User: The target is a protein-tyrosine-phosphatase from Oopsacas minuta, or possibly one domain of it: MASAISDFFRKKRSTQLWDAAEIYDNKLYYGGGYAADNLKELKAHKVTHIMNVADDVPNYHPNEFTYINLRVRDMGQDEGISRVFDQAFEKLDEIMKQDDARVLVHCAAGRNRSATITIAYVMHRDGIQLDKALKMVTTKRRVFIMRDNRTQLLQYEKKLYGKNTLKAEAFLVT

The starting design is a 70-residue minibinder: SNKKPNDLNGEERAIFRAAIGIYVEAKMAHIEQGTPLAELQAVKRKKEDVLRDKLGMSDATIRKVMAQFD

Structure prediction before any mutation:
């Protein structure tokens, strides 16, 4: 009985080793620390670059990949995630132009910081507003965008398009 | 004392992530599946106790942290 329960938890953990979402086919994956740590799956998906958005997650495979470290703090402790948008989007645009380059954009849980960068990048790259960018990402992976980062996305949408398609409450509906 | 999330060492950060992760899952279950509000509030209280008692966060810091999920 106890060993069957222990095996269930072990098996459940192993079935969640690669939970990254493919946002742009063969180019951009978005996820959390489990995906960033999974060397086998990173290699199988031909990832070459890792954009580590987090200040609190190490570069797990520093000799295997090209790292871009943004060092964004979580839980409202950062000056504002939009401070890294120009750097992040310039690097992502460079990667998108290279035929053999593929990037994982990640943080710790893969729900807030890396999700925010990914959604903002979709608005930047595809020229679509926040409602469509959010839907595109959430159909592929669950997000939980925290209040400060919701504010940053709404401000970025207004900067790009002069108006908002969402209010802050819409981020709490799936 | 009044530790903030940025002051946590590696072990403390792991405790923090676990507590927050449990709360986030409970909140998503409430939003997506309609689990009772009382269950969410009980989880919230338990995880706030972890932040206070194990990590040394003040009530003001805990309030700021938890406000990010509203």
């Amino acid at each position: 009985m106890a060993s069957a329960i222990s095996d269930f938890f072990r098996k459940k953990r192993s079935t969640q080793l690669w939970d990254a979402a493919e946002i742009y086919d063969n180019k951009l994956y978005y996820g959390g620390g489990y995906a960033a740590d999974n060397l086998k799956e990173l290699k199988a998906h031909k990832v070459t670059h890792i954009m580590n958005v987090a200040d609190d997650v190490p570069n797990y495979h520093p000799n295997e990949f090209t790292y871009i470290n943004l060092r964004v703090r979580d839980m409202g402790q950062d000056e504002g995630i939009s401070r890294v948008f120009d750097q992040a989007f310039e690097k992502l645009d460079e990667i998108m132009k290279q035929d053999d380059a593929r990037v994982l954009v990640h943080c710790a849980a893969g729900r807030n910081r890396s999700a925010t960068i990914t959604i903002a990048y979709v608005m930047h790259r595809d020229g679509i507003q926040l409602d469509k960018a959010l839907k595109m990402v959430t159909t592929k992976r669950r997000v939980f965008i925290m209040r400060d980062n919701r504010t940053q996305l709404l401000q970025y949408e207004k900067k790009l398009y002069g108006k908002n398609t969402l209010k802050a409450e819409a981020f709490l509906v799936t | 004392s009044n530790k903030k999330p940025n002051d946590l060492n590696g072990e403390e950060r792991a405790i923090f992530r676990a507590a927050i992760g449990i709360y986030v899952e409970a909140k998503m279950a409430h939003i997506e599946q309609g689990t009772p509000l009382a269950e969410l509030q009980a989880v919230k209280r338990k995880k706030e106790d972890v932040l206070r008692d194990k990590l040394g966060m003040s009530d003001a810091t805990i309030r700021k942290v938890m406000a990010q999920f509203d």

Where does it sit?

Expert: Its first and third helices and its end loops face a site made mostly of target loops. There the target offers hydrophobic M75, F144 and M146, acidic D55, D56 and D148, and basic R111 and R142. All structures and outcomes here are a model's predictions, plausible but unverified by experiment.

User: What is the expected affinity change for binder mutation I31L?

Expert: None to speak of. Either side chain rests against target L172 from helix 1, as suits two similar hydrophobic residues. Binder N6 loses contact with target R73, and the starting design remains the running best.

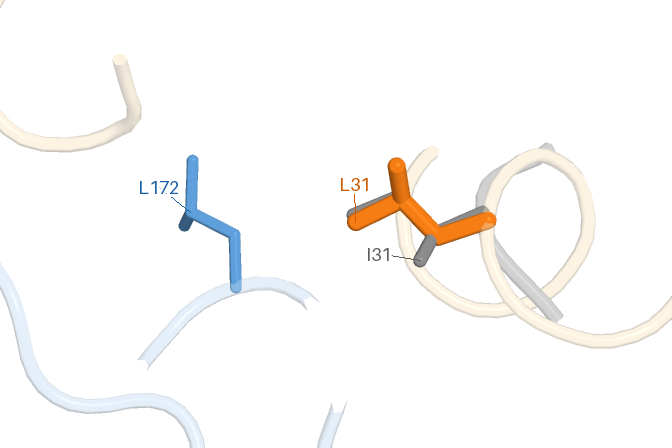
I31L beside target L172, with the old side chain gray, the new one orange and the target blue. Throughout, dashed lines are the polar contacts of just the one model drawn; the text follows the consensus of the predictions, so the two can differ.

User: Is P5G predicted to be favourable for binding?

Expert: No, unfavourable, so it is dropped. In the N-terminal loop, proline lies against target Q77. Glycine makes a backbone hydrogen bond there instead, but binder N6 loses target R73 and Q77. Proline's rigidity probably keeps its neighbour in place.

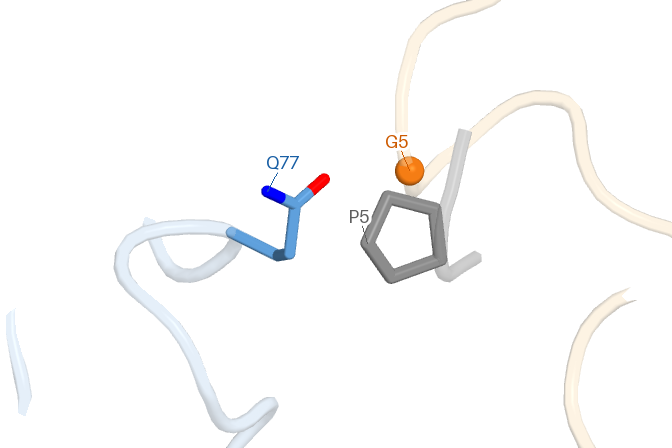
P5G next to target Q77.

User: Is predicted binding lost with A67Q?

Expert: No, it's preserved. Both residues only graze target R147 from helix 3, so the longer side chain adds nothing evident. The running best stays.

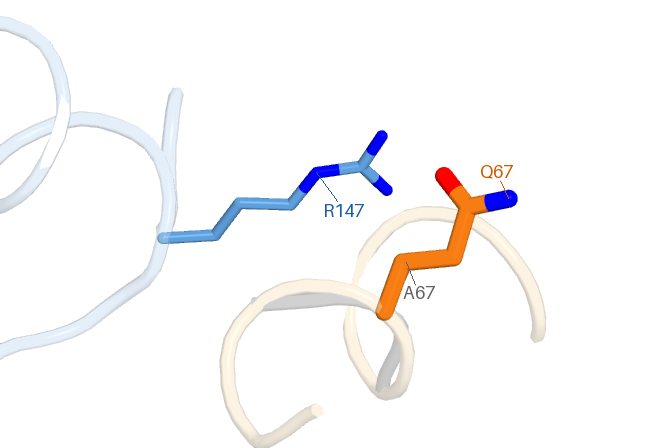
A67Q near target R147.

User: Is the E25K+E32K+Q68V candidate predicted to bind more strongly?

Expert: No, it appears far weaker and has no reliable placement. In the running best, helix 1's E25 forms salt bridges with target R111 and R142, and E32 with R142. Lysines would likely repel those arginines, while valine lacks the amide that Q68, in helix 3, offers target D148. The blame can't be divided, and none is kept.

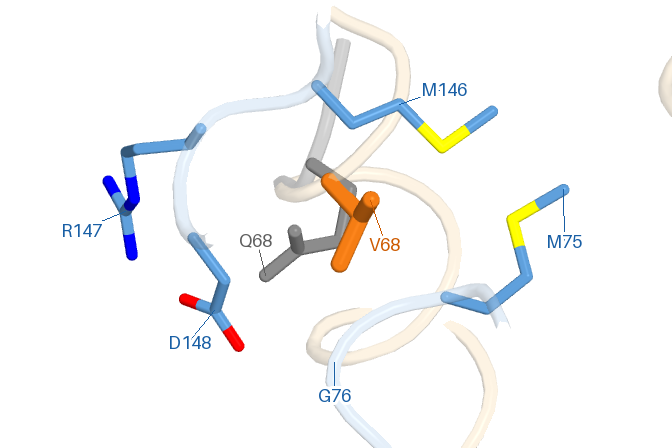
Q68V laid onto the earlier pose, with target M75, G76, M146, R147 and D148.

User: How is affinity expected to change with E25M?

Expert: It decreases, so glutamate stays. Methionine gives up the salt bridges to target R111 and R142 and finds no stable partner. The binder shifts, its R13 and R17 lose contacts with target D56, and its N6 leaves target R73. The charge seems to help position the whole helix.

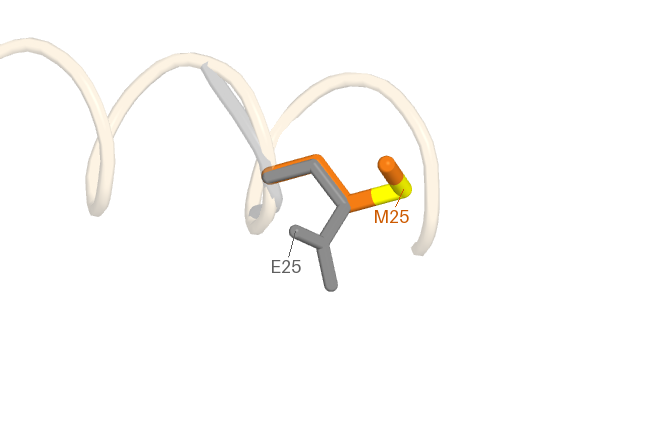
E25M with the old binder laid onto the new pose, and no target residue close enough to draw.

User: Do the predictions count R17E+Q68R+F69L as favourable?

Expert: No, highly unfavourable, with no dependable pose, so it is discarded. Binder R17, in helix 1, normally pairs with target D56, which glutamate would probably repel. Arginine may crowd Q68's hydrogen-bonding site, and leucine may cover target M75, F144 and M146 less well than F69. Any of these could contribute.

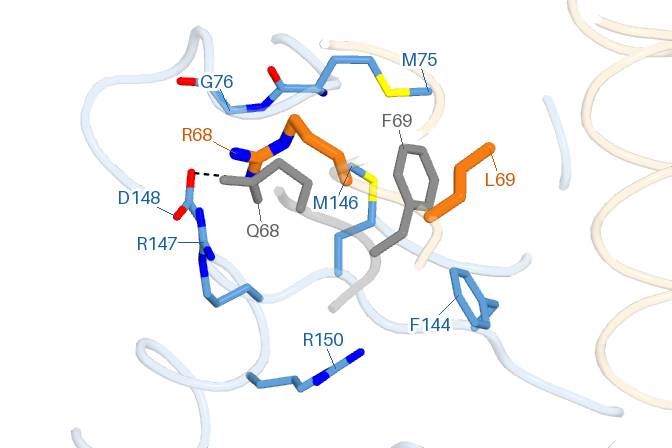
Q68R+F69L among target M75, G76, F144, M146, R147, D148 and R150.

User: Does M28I cost any binding in the model?

Expert: Yes, binding declines, so methionine stays. From helix 1 it spans target R142 and F144, whereas the shorter, branched isoleucine touches only F144, suggesting that reach matters. Binder N6 also loses target R73, and binder Q68 loses target G76.

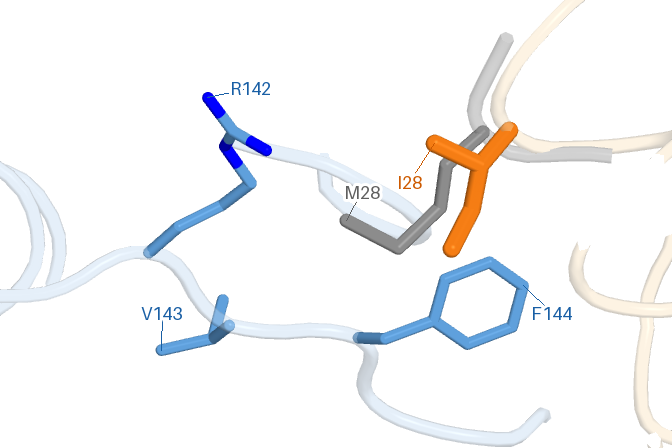
M28I beside target R142, V143 and F144.

User: Is R17Y+E25V+M28F expected to bind more strongly?

Expert: No, it appears weaker and is not kept. It removes the charges that pair with target D56, R111 and R142, and puts a rigid ring in place of flexible M28. The pose is too uncertain to show what the new side chains do.

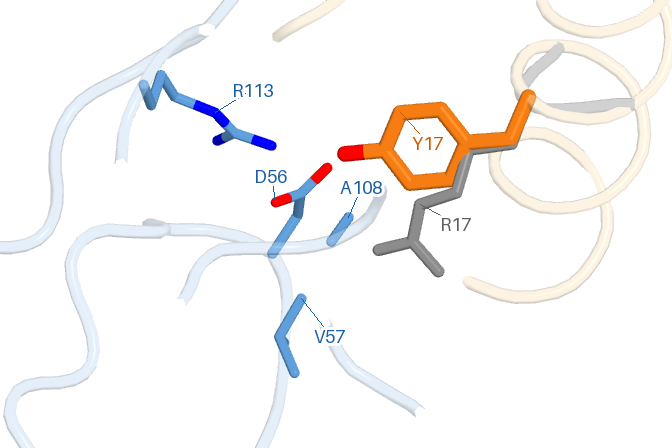
R17Y laid onto the earlier pose, with target D56, V57, A108 and R113.

User: What affinity change is predicted for V24M?

Expert: An increase, making this candidate the running best. Both residues press against target R111 and F144 from helix 1. Methionine may fill the space more fully, but the contacts don't explain the gain, and binder E25 even loses its salt bridge to target R111.

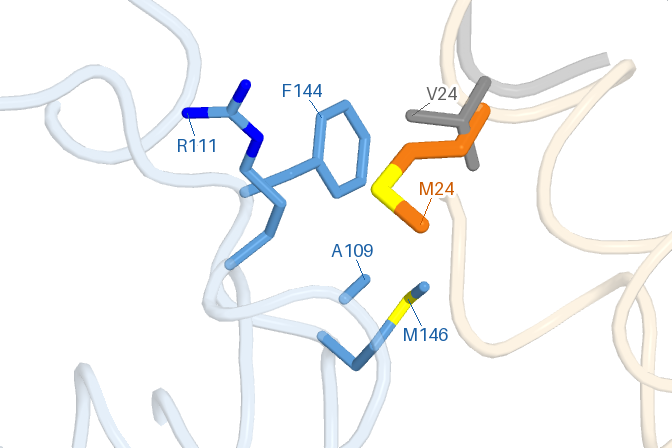
V24M among target A109, R111, F144 and M146.

User: Is adding E25Q a favourable change in the model?

Expert: No, unfavourable, and it is left out. E25 now only brushes target R111 and R142, yet glutamine makes no lasting contact, and binder M28 loses target R142. Since glutamine is similar in shape but neutral, the negative charge probably helps even at a distance.

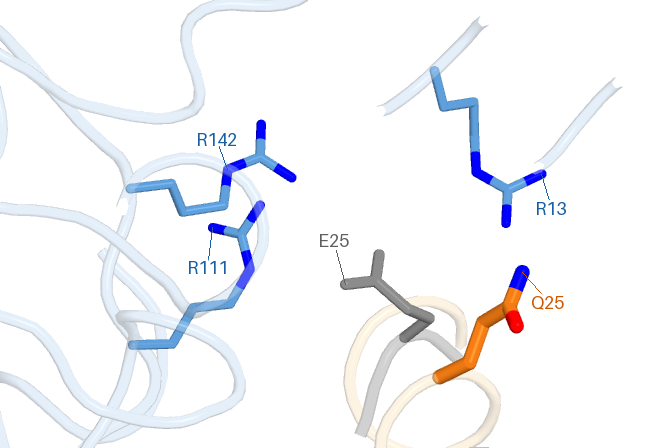
E25Q with the target's R13, R111 and R142.

User: Is binding expected to be lost with M24A+E32P+D70N?

Expert: Yes, it declines sharply, and the model can't settle on a pose. Alanine offers less surface to target R111 and F144, while proline removes the salt bridge to target R142 and may distort helix 1. Terminal D70 bonds to target R150 through its backbone, which asparagine could also do. Their separate effects are unknown, and the running best stands.

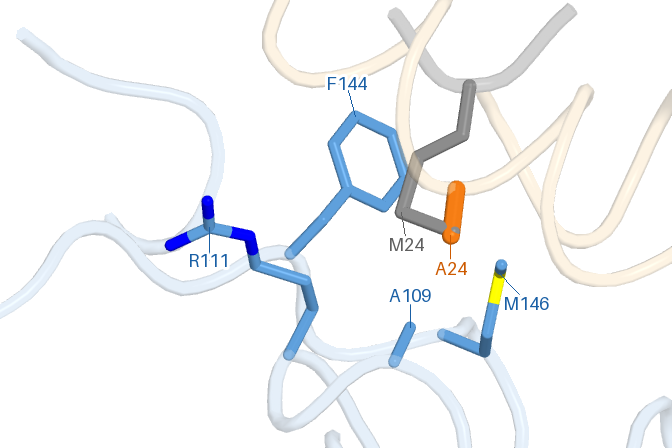
M24A laid onto the earlier pose, with target A109, R111, F144 and M146.

User: Does the model have R13Q+K27P+Q68I binding more strongly?

Expert: No, far more weakly, without a trustworthy pose, so it is set aside. Binder R13 only skims target D55 and D56, but K27 lies on target F144, and proline there could break helix 1. Isoleucine also can't reproduce Q68's side-chain hydrogen bonds. No single cause is isolated.

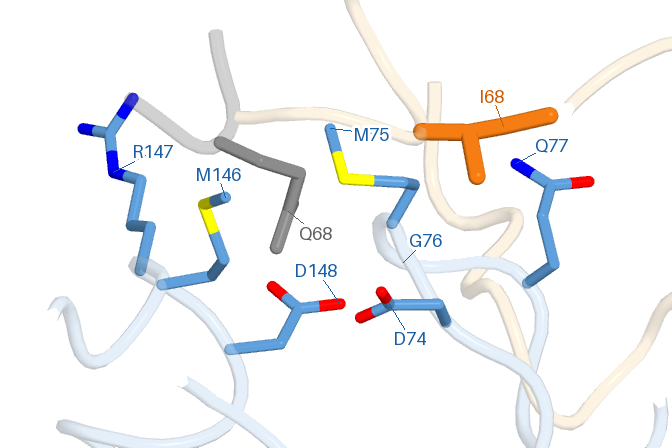
Q68I laid onto the earlier pose, with target D74, M75, G76, Q77, M146, R147 and D148.

User: What is the expected effect of Q68L on affinity?

Expert: A large decrease, so glutamine stays. Leucine still touches target M75, M146 and D148 and keeps the backbone hydrogen bond to R147. It loses target G76 and the hydrogen bonds to D148's backbone and side chain, and new packing of binder E32 on target R142 doesn't compensate. The amide looks crucial, consistent with the candidates carrying valine, arginine or isoleucine here.

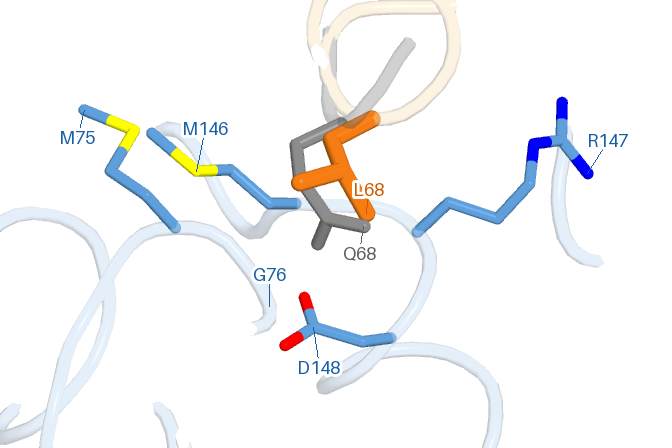
Q68L among target M75, G76, M146, R147 and D148.

User: Is M24V+I31L+F69M predicted to be favourable?

Expert: Yes, favourable, and it becomes the running best. Each position keeps its target partners: R111 and F144 for V24, L172 for L31, and M75, F144 and M146 for M69. Flexible methionine may fit that hydrophobic patch better than a ring. Since M24V restores the starting residue and I31L was neutral alone, F69M is a plausible source, but no candidate isolates it.

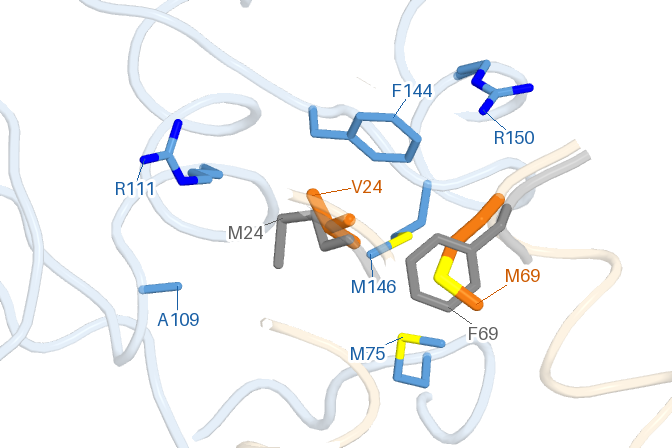
F69M+M24V with target M75, A109, R111, F144, M146 and R150.

User: Is modelled binding lost with P5Y+V24L+M28I?

Expert: Yes, it declines, so none is carried forward. Tyrosine keeps target Q77, reaches R73 and hydrogen-bonds to D55, while binder K64 and V65 pick up target G76 and M75, respectively. However, L24 trades target R111 for M146, and I28 loses target R111 and R142. Binder N6 also leaves target Q77, and binder M69 leaves target F144. The losses apparently outweigh the gains, though only M28I has been assessed alone.

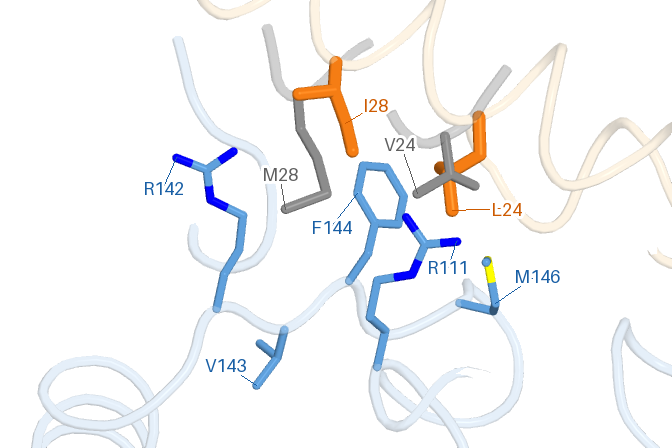
M28I+V24L with target R111, R142, V143, F144 and M146.

User: Is the P5F candidate predicted to bind more strongly?

Expert: No, it appears weaker. Phenylalanine still touches target Q77, but binder N6 loses its packing and hydrogen bond there. N6 also loses Q77 with glycine or tyrosine at position 5, which suggests that proline shapes this loop.

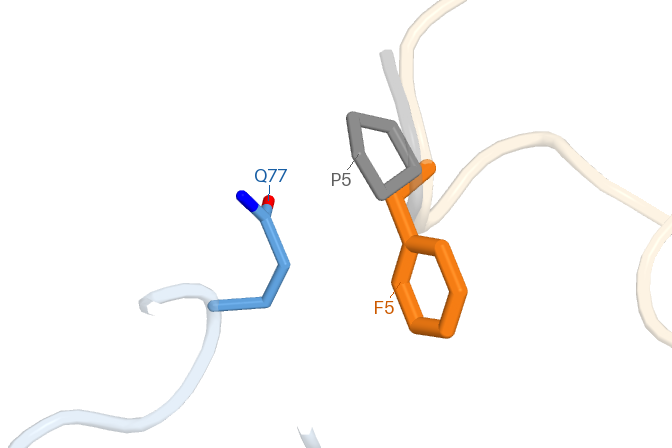
P5F next to target Q77.

User: Which design is best overall?

Expert: The one from M24V+I31L+F69M, which differs from the start only by I31L+F69M. It is predicted to bind far better than the start, with a confidently modelled interface: SNKKPNDLNGEERAIFRAAIGIYVEAKMAHLEQGTPLAELQAVKRKKEDVLRDKLGMSDATIRKVMAQMD

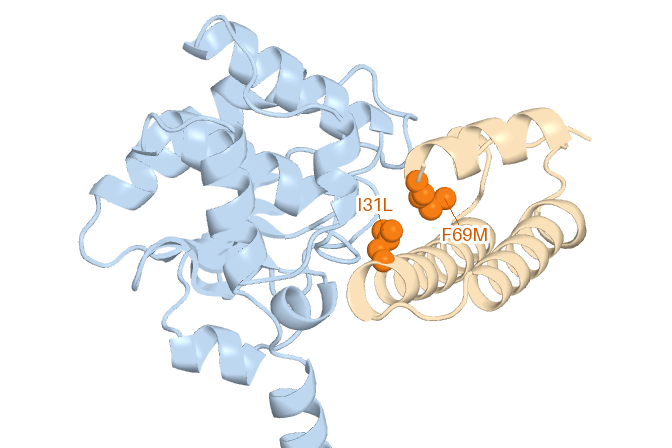
The final complex, with the target pale blue, the binder pale orange and the side chains that differ from the start as orange spheres.

User: What does this target want from a binder?

Expert: The predictions favour a hydrophobic centre flanked by matching charges. Binder F16, I20 and M69 cover target M75, while V24, K27, M28 and M69 surround target F144. Position 28 seems to need methionine's reach, position 24 accepts valine or methionine, and position 31 takes leucine or isoleucine.

Around that centre, they favour Q68's amide for target D148, a negative charge at binder position 25 for target R111 and R142, and P5 to hold binder N6 against target Q77. Binder E32 pairs with target R142, and binder R13 and R17 with target D55 and D56, though these positions are only changed in combinations.

They disfavour replacing Q68 or P5, neutralising E25 and putting isoleucine at 28. Charge reversals and prolines in helix 1 also look risky, on the less direct evidence of combined mutations.